The target is an NlpC/P60 family protein from uncultured Megasphaera sp.

Target sequence: MIGEELIGTPYRRGGRDPRMGLDCYGLVVALYRLRGIRIADIAERLSGGEWQQVNSPAIYDLVLLGATHCGLYIPCGRLLHTTKETGAVLAPLTVYRPMISGYYHYMGGNND

Starting antibody heavy (HC) and light (LC) variable domains, each numbered sequentially: VH: EVQLVQSGAEVKKPGSSVKVSCKASGYTFSVFLLHWVRQAPGQSLEWIGYINTEYGVSDYNQKFKNRATLTVDNPTNTAYMELSSLRSEDTAFYYCVNHNIFSHYWGQGTLVTVSS VL: DIQLTQSPSTLSASVGDRVTITCRASESLDGDIFEGLTWFQQKPGKAPKLLMYAADKLASGVPSRFSGSGSGTEFTLTISSLQPDDFATYYCQQLSLTSFSFGQGTKVEVK

All structures here are computed, and every binding outcome is a prediction drawn from their interfaces rather than a measurement.

## Candidate 1

What does HC L33M + S103R do to the starting design? It is predicted to impair binding. HC Leu33 in CDR-H1 rests against the target's Ser101, while HC Ser103 in CDR-H3 grazes its Tyr104. Longer side chains may be hard to accommodate here, but the candidate has no reliable pose to show it.

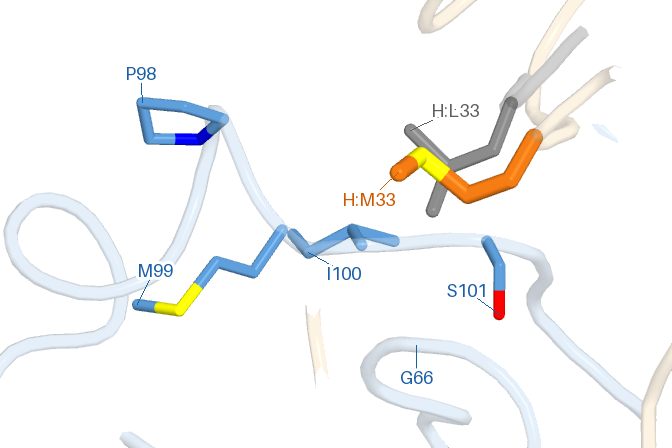
HC L33M near the target's Met99, Ile100 and Ser101, with the old side chain gray, the new one orange and target residues blue. Throughout, dashed lines are the polar contacts of just the one model drawn; the discussion ignores those that don't recur across predictions.

## Candidate 2

How does HC Y55F + LC A55E fare? Predicted binding is much weaker. HC Tyr55 in CDR-H2 lies against the target's Arg97 and Ile100 and hydrogen-bonds to its Tyr103, using a hydroxyl that phenylalanine lacks. LC Ala55 only brushes the target's Arg13. The new placement is uncertain, and either replacement could be responsible.

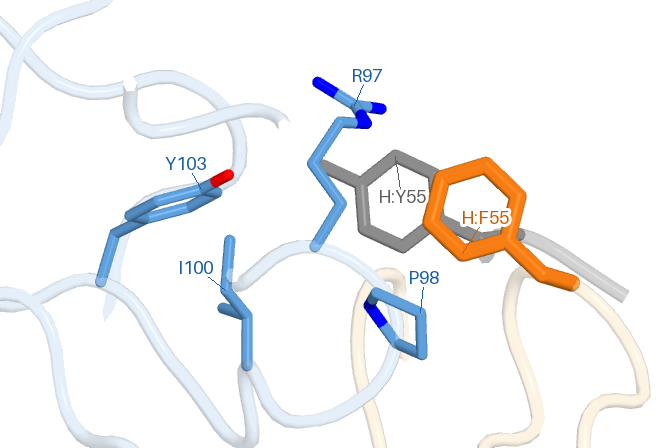
HC Y55F beside the target's Arg97, Ile100 and Tyr103.

## Candidate 3

What comes of HC T28L alone? The model makes it far less likely to bind. HC Thr28 in CDR-H1 has no consistent contact with the target, and the candidate yields no dependable pose, so the contacts leave this result unexplained.

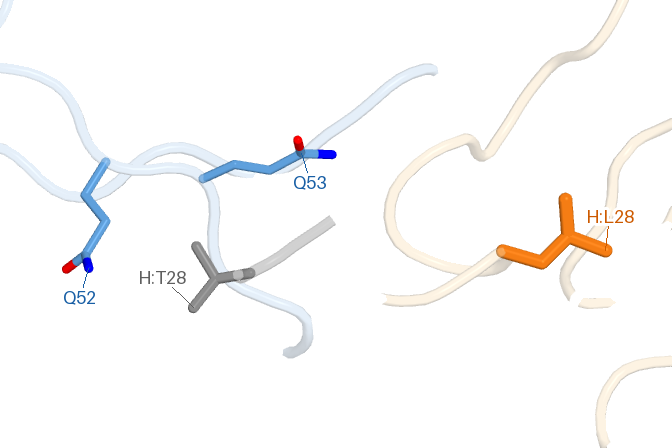
HC T28L laid onto the earlier design's pose, near the target's Gln52 and Gln53.

## Candidate 4

What happens with HC F102L + LC L58Q? The pair is predicted to impair binding severely. HC Phe102 in CDR-H3 sits against a hydrophobic patch formed by the target's strand residues Trp51, Leu62, Leu64 and Tyr104, whereas LC Leu58 makes no lasting contact. Leucine may cover that patch less well, though no trustworthy pose confirms this.

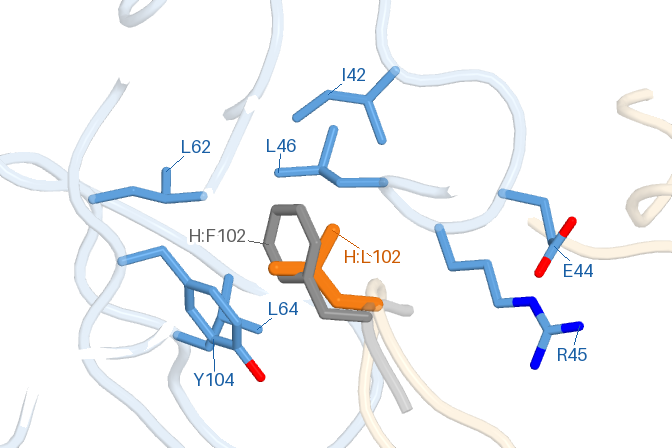
HC F102L among the target's Ile42, Leu62, Leu64 and Tyr104.

## Candidate 5

Does HC L33I + S103G change the prediction? Yes, predicted binding is far weaker. Isoleucine branches closer to the backbone than the leucine touching the target's Ser101, and glycine could loosen CDR-H3 near its Tyr104. Both explanations are tentative, since the model cannot place this candidate with confidence.

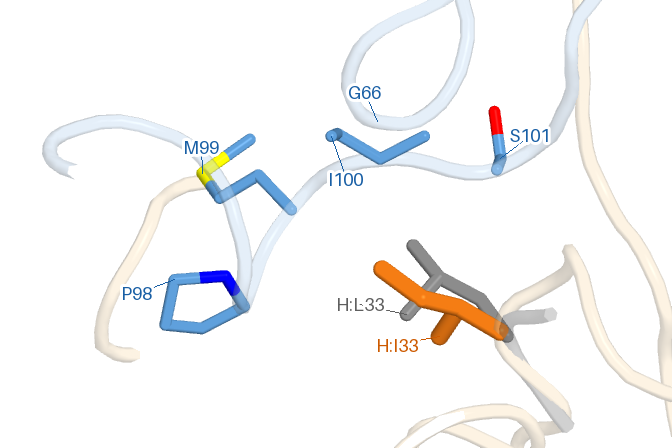
HC L33I near the target's Met99, Ile100 and Ser101.

## Candidate 6

What is the effect of HC F32S? It is predicted to improve binding greatly, and the candidate becomes the running best. HC Phe32 in CDR-H1 presses on the target from Ile100 to Tyr103, while serine only skims Ile100 and Ser101.

Removing the ring seems to let the loop settle differently. HC Thr28 and HC Val31 now form backbone hydrogen bonds to the target's Gln53, replacing one from HC Ser30, and HC Thr28 also leans against that glutamine. The gain comes even though HC Tyr55 loses its contacts with the target's Ile100 and Tyr103.

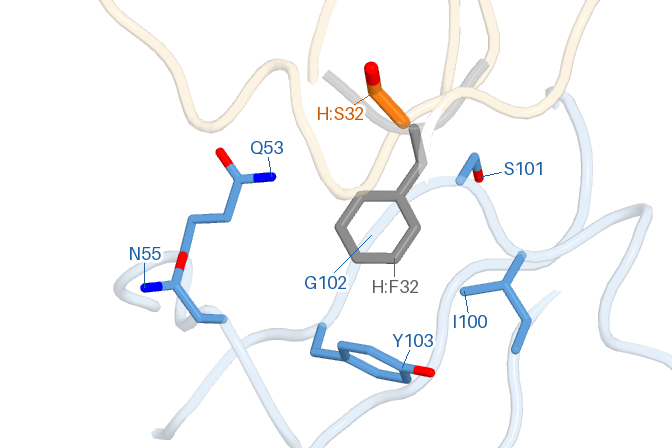
HC F32S with the target's Gln53, Ile100, Ser101 and Tyr103.

## Candidate 7

With HC F32S carried forward, how does HC N100L + LC I33V compare? It is much less likely to bind, by the model. In the running best, HC Asn100 in CDR-H3 touches the target's Leu64 and hydrogen-bonds to its Ser101 backbone, while LC Ile33 has no stable contact. A leucine side chain cannot make that bond, a plausible cost, although the new pose is unresolved.

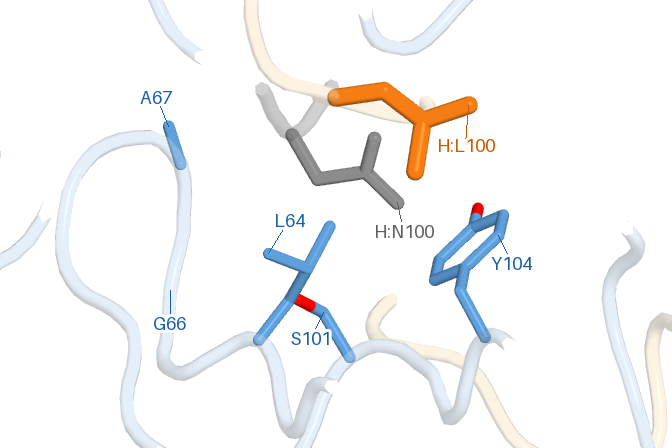
HC N100L near the target's Leu64, Ser101 and Tyr104.

## Candidate 8

Where does HC Y27N + F102W leave the design? Predicted binding is substantially weaker. HC position 27 loses a faint touch on the target's Gln53. HC Trp102 keeps the hydrophobic patch and hydrogen-bonds to the target's Ile42 backbone, but gives up phenylalanine's contacts with Leu46, Ser47 and Gly48 while reaching Arg45. HC Ile101 also leaves the target's Cys70. The larger ring may shift the fit, though the two replacements cannot be separated.

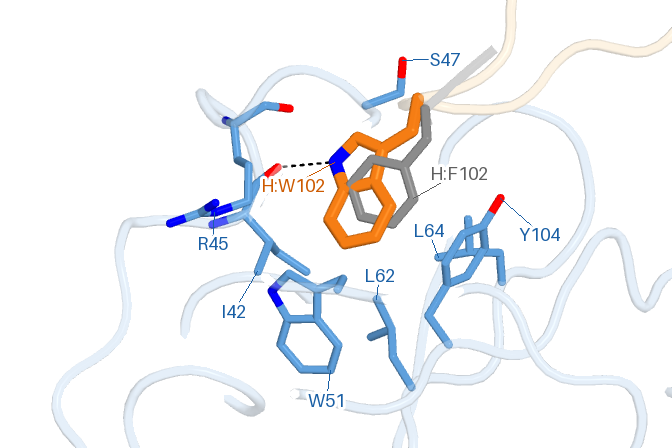
HC F102W among the target's Ile42, Arg45, Trp51 and Tyr104.

## Candidate 9

What does HC T28L + LC G31E bring? The pair is predicted to improve binding, and both replacements enter the running best. HC Leu28 retains the backbone hydrogen bond to the target's Gln53 and extends its packing to Val54 and Asn55. LC Glu31 just reaches the target's Glu85, where glycine had no regular contact.

HC T28L had the opposite predicted effect in the starting design. It may help only once HC F32S has brought this position against the target, although LC G31E could also contribute.

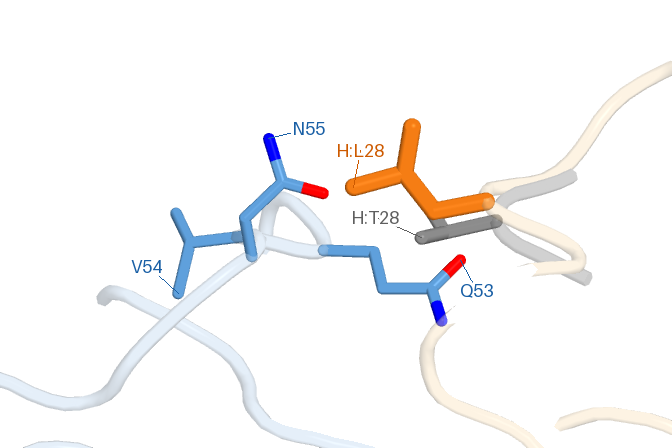
HC T28L beside the target's Gln53, Val54 and Asn55.

## Candidate 10

How does the model judge HC V57Y + LC F34G? Predicted binding is stronger, so this becomes the running best. HC Tyr57 in CDR-H2 meets the target's Pro98 as valine did, and aromatic rings often stack well on proline. LC Gly34 in CDR-L1 keeps the backbone hydrogen bond to the target's Thr68 but loses the packing on His69.

Meanwhile, LC Glu35 loses its salt bridge to the target's Arg13, and LC Asp32 approaches the like-charged Glu85. These contacts do not readily explain the gain, and neither replacement can take sole credit.

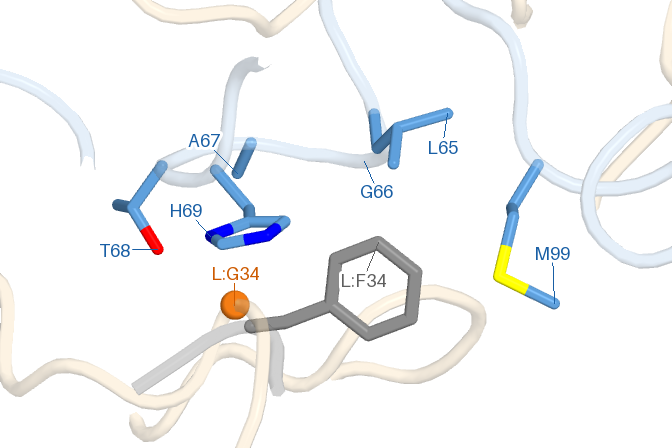
LC F34G near the target's Thr68 and His69.

## Candidate 11

Does LC S96D make a difference? Predicted binding is about the same, and the running best stays. Serine and aspartate alike only graze the target's Ala67 from CDR-L3. LC Leu97 gains a backbone hydrogen bond to that alanine but leaves the target's Leu65, and LC Tyr53 loses its bond to the target's Ala43 backbone. Such shifts may cancel out.

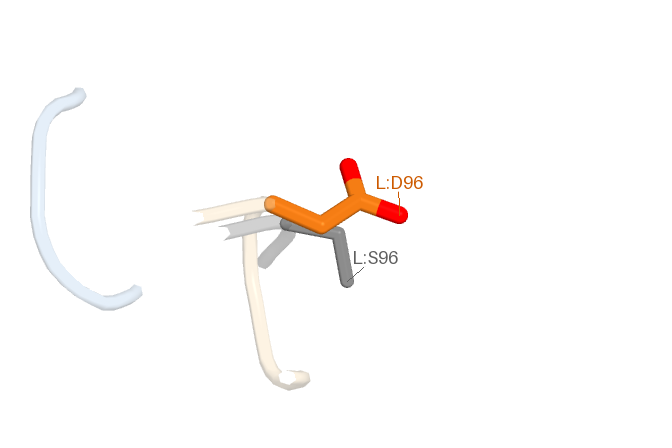
LC S96D, with no target residue close enough to be drawn.

## Candidate 12

What about LC E35F + S96D? Predicted binding is essentially unchanged, and neither replacement is kept. LC Phe35 packs against the target's Tyr25, where glutamate only brushed Thr68, and LC Asp96 remains peripheral. HC Asn52 and LC Leu97 gain hydrogen bonds while HC Glu54 and LC Tyr53 lose theirs, so the added aromatic contact comes with no evident net benefit.

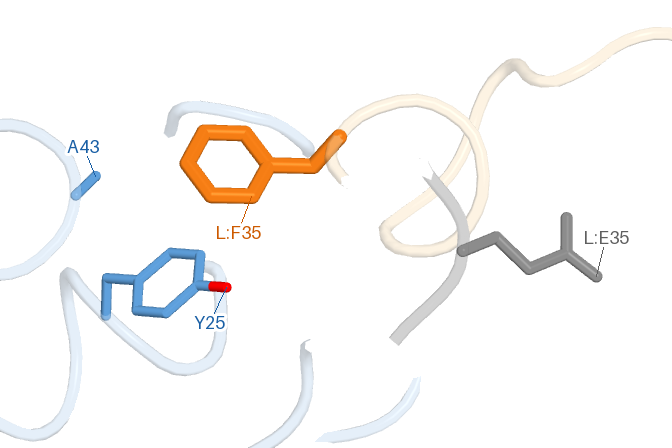
LC E35F near the target's Tyr25 and Ala43, with the old binder laid onto the new pose.

## Candidate 13

What follows from HC N100F + LC G34D? The candidate is far less likely to bind, by the model. HC Phe100 touches the target's Leu64 and Ala67 but lacks the hydrogen bond to its Ser101 backbone. LC Asp34 loses the bond to the target's Thr68 and only skims Arg13. HC Phe102 also slips off the target's Gly48 and Trp51, suggesting that the disturbance spreads along CDR-H3.

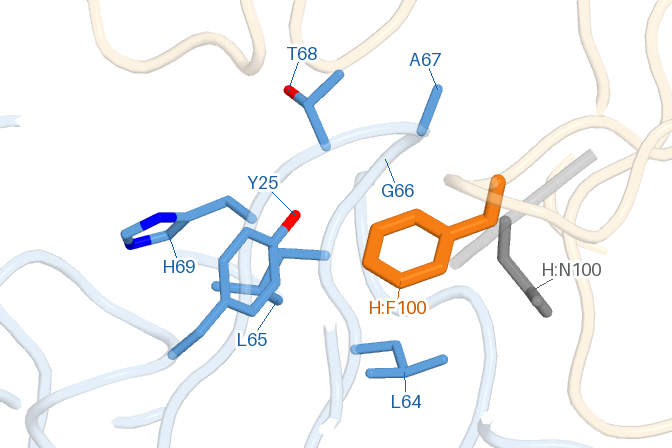
HC N100F near the target's Leu64, Ala67 and Thr68.

## Candidate 14

How does HC Y55N + F102L compare with the running best? It is predicted to impair binding sharply. HC Asn55 scarcely reaches the target's Arg97, against which tyrosine packed. HC Leu102 holds on to the target's Ile42, Gly48, Leu64 and Tyr104 but loses Ser47, Trp51 and Leu62. Both replacements remove an aromatic ring, and the reduced packing at either site could account for the result.

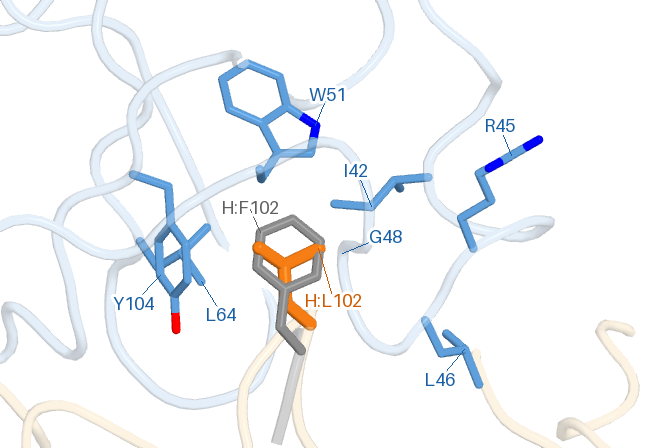
HC F102L among the target's Ile42, Trp51, Leu64 and Tyr104.

## Candidate 15

What does the model make of HC L28S + N100H? Predicted binding is much weaker. HC Ser28 preserves the backbone hydrogen bond to the target's Gln53 but sheds the packing from Gln53 to Asn55. HC His100 touches the target's Leu64, Ser101 and Tyr104 without asparagine's hydrogen bond. Either loss could matter, and histidine's polarity does not appear to reproduce asparagine's geometry.

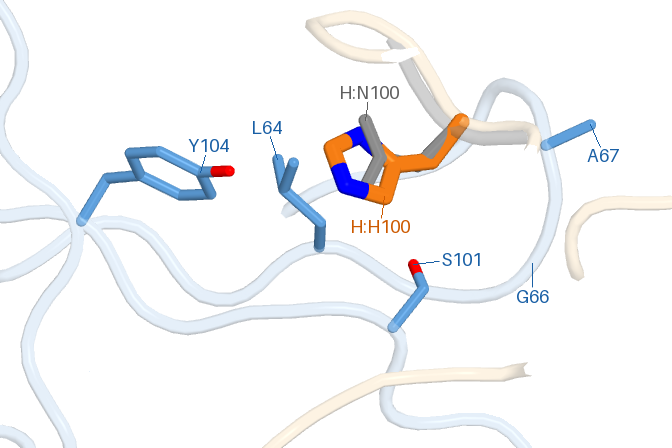
HC N100H near the target's Leu64, Ser101 and Tyr104.

## The overall best

Which design comes out ahead? Candidate 10 does, carrying HC T28L + F32S + V57Y and LC G31E + F34G. Its interface is confidently modelled, and its predicted binding is far stronger than the starting design's.

Final sequences: VH: EVQLVQSGAEVKKPGSSVKVSCKASGYLFSVSLLHWVRQAPGQSLEWIGYINTEYGYSDYNQKFKNRATLTVDNPTNTAYMELSSLRSEDTAFYYCVNHNIFSHYWGQGTLVTVSS VL: DIQLTQSPSTLSASVGDRVTITCRASESLDEDIGEGLTWFQQKPGKAPKLLMYAADKLASGVPSRFSGSGSGTEFTLTISSLQPDDFATYYCQQLSLTSFSFGQGTKVEVK

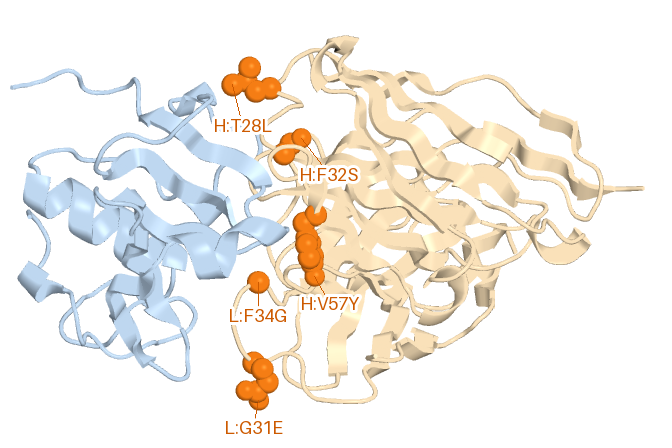
The whole final complex, with the target pale blue, the binder pale orange and side chains that differ from the start as orange spheres.

## What the target wants

What do the predictions favor? At the center, they favor HC Phe102 on the target's Trp51, Leu62, Leu64 and Tyr104, and HC Asn100 bonded to its Ser101 backbone. Between them, hydrophobic HC Ile101 packs on the target's Tyr25, Leu64 and Cys70 and pairs backbones with Ala67.

In CDR-H1, they favor a small serine at HC position 32, the only replacement predicted to help on its own. With it, HC Leu28 can lie along the target from Gln53 to Asn55. In CDR-H2, HC Tyr55 and HC Tyr57 offer rings to the target's Arg97 and Pro98, while HC Asn52 bonds to the nearby target backbone. LC Gly34 reaches the target's Thr68 through its backbone, and LC positions 35 and 96 tolerate the replacements tried.

The predictions argue against leucine or tryptophan at HC position 102, leucine, phenylalanine or histidine at HC position 100, and the replacements tried for HC Leu33 and HC Tyr55. Each was tested alongside another change, so these cautions are inferences from pairs.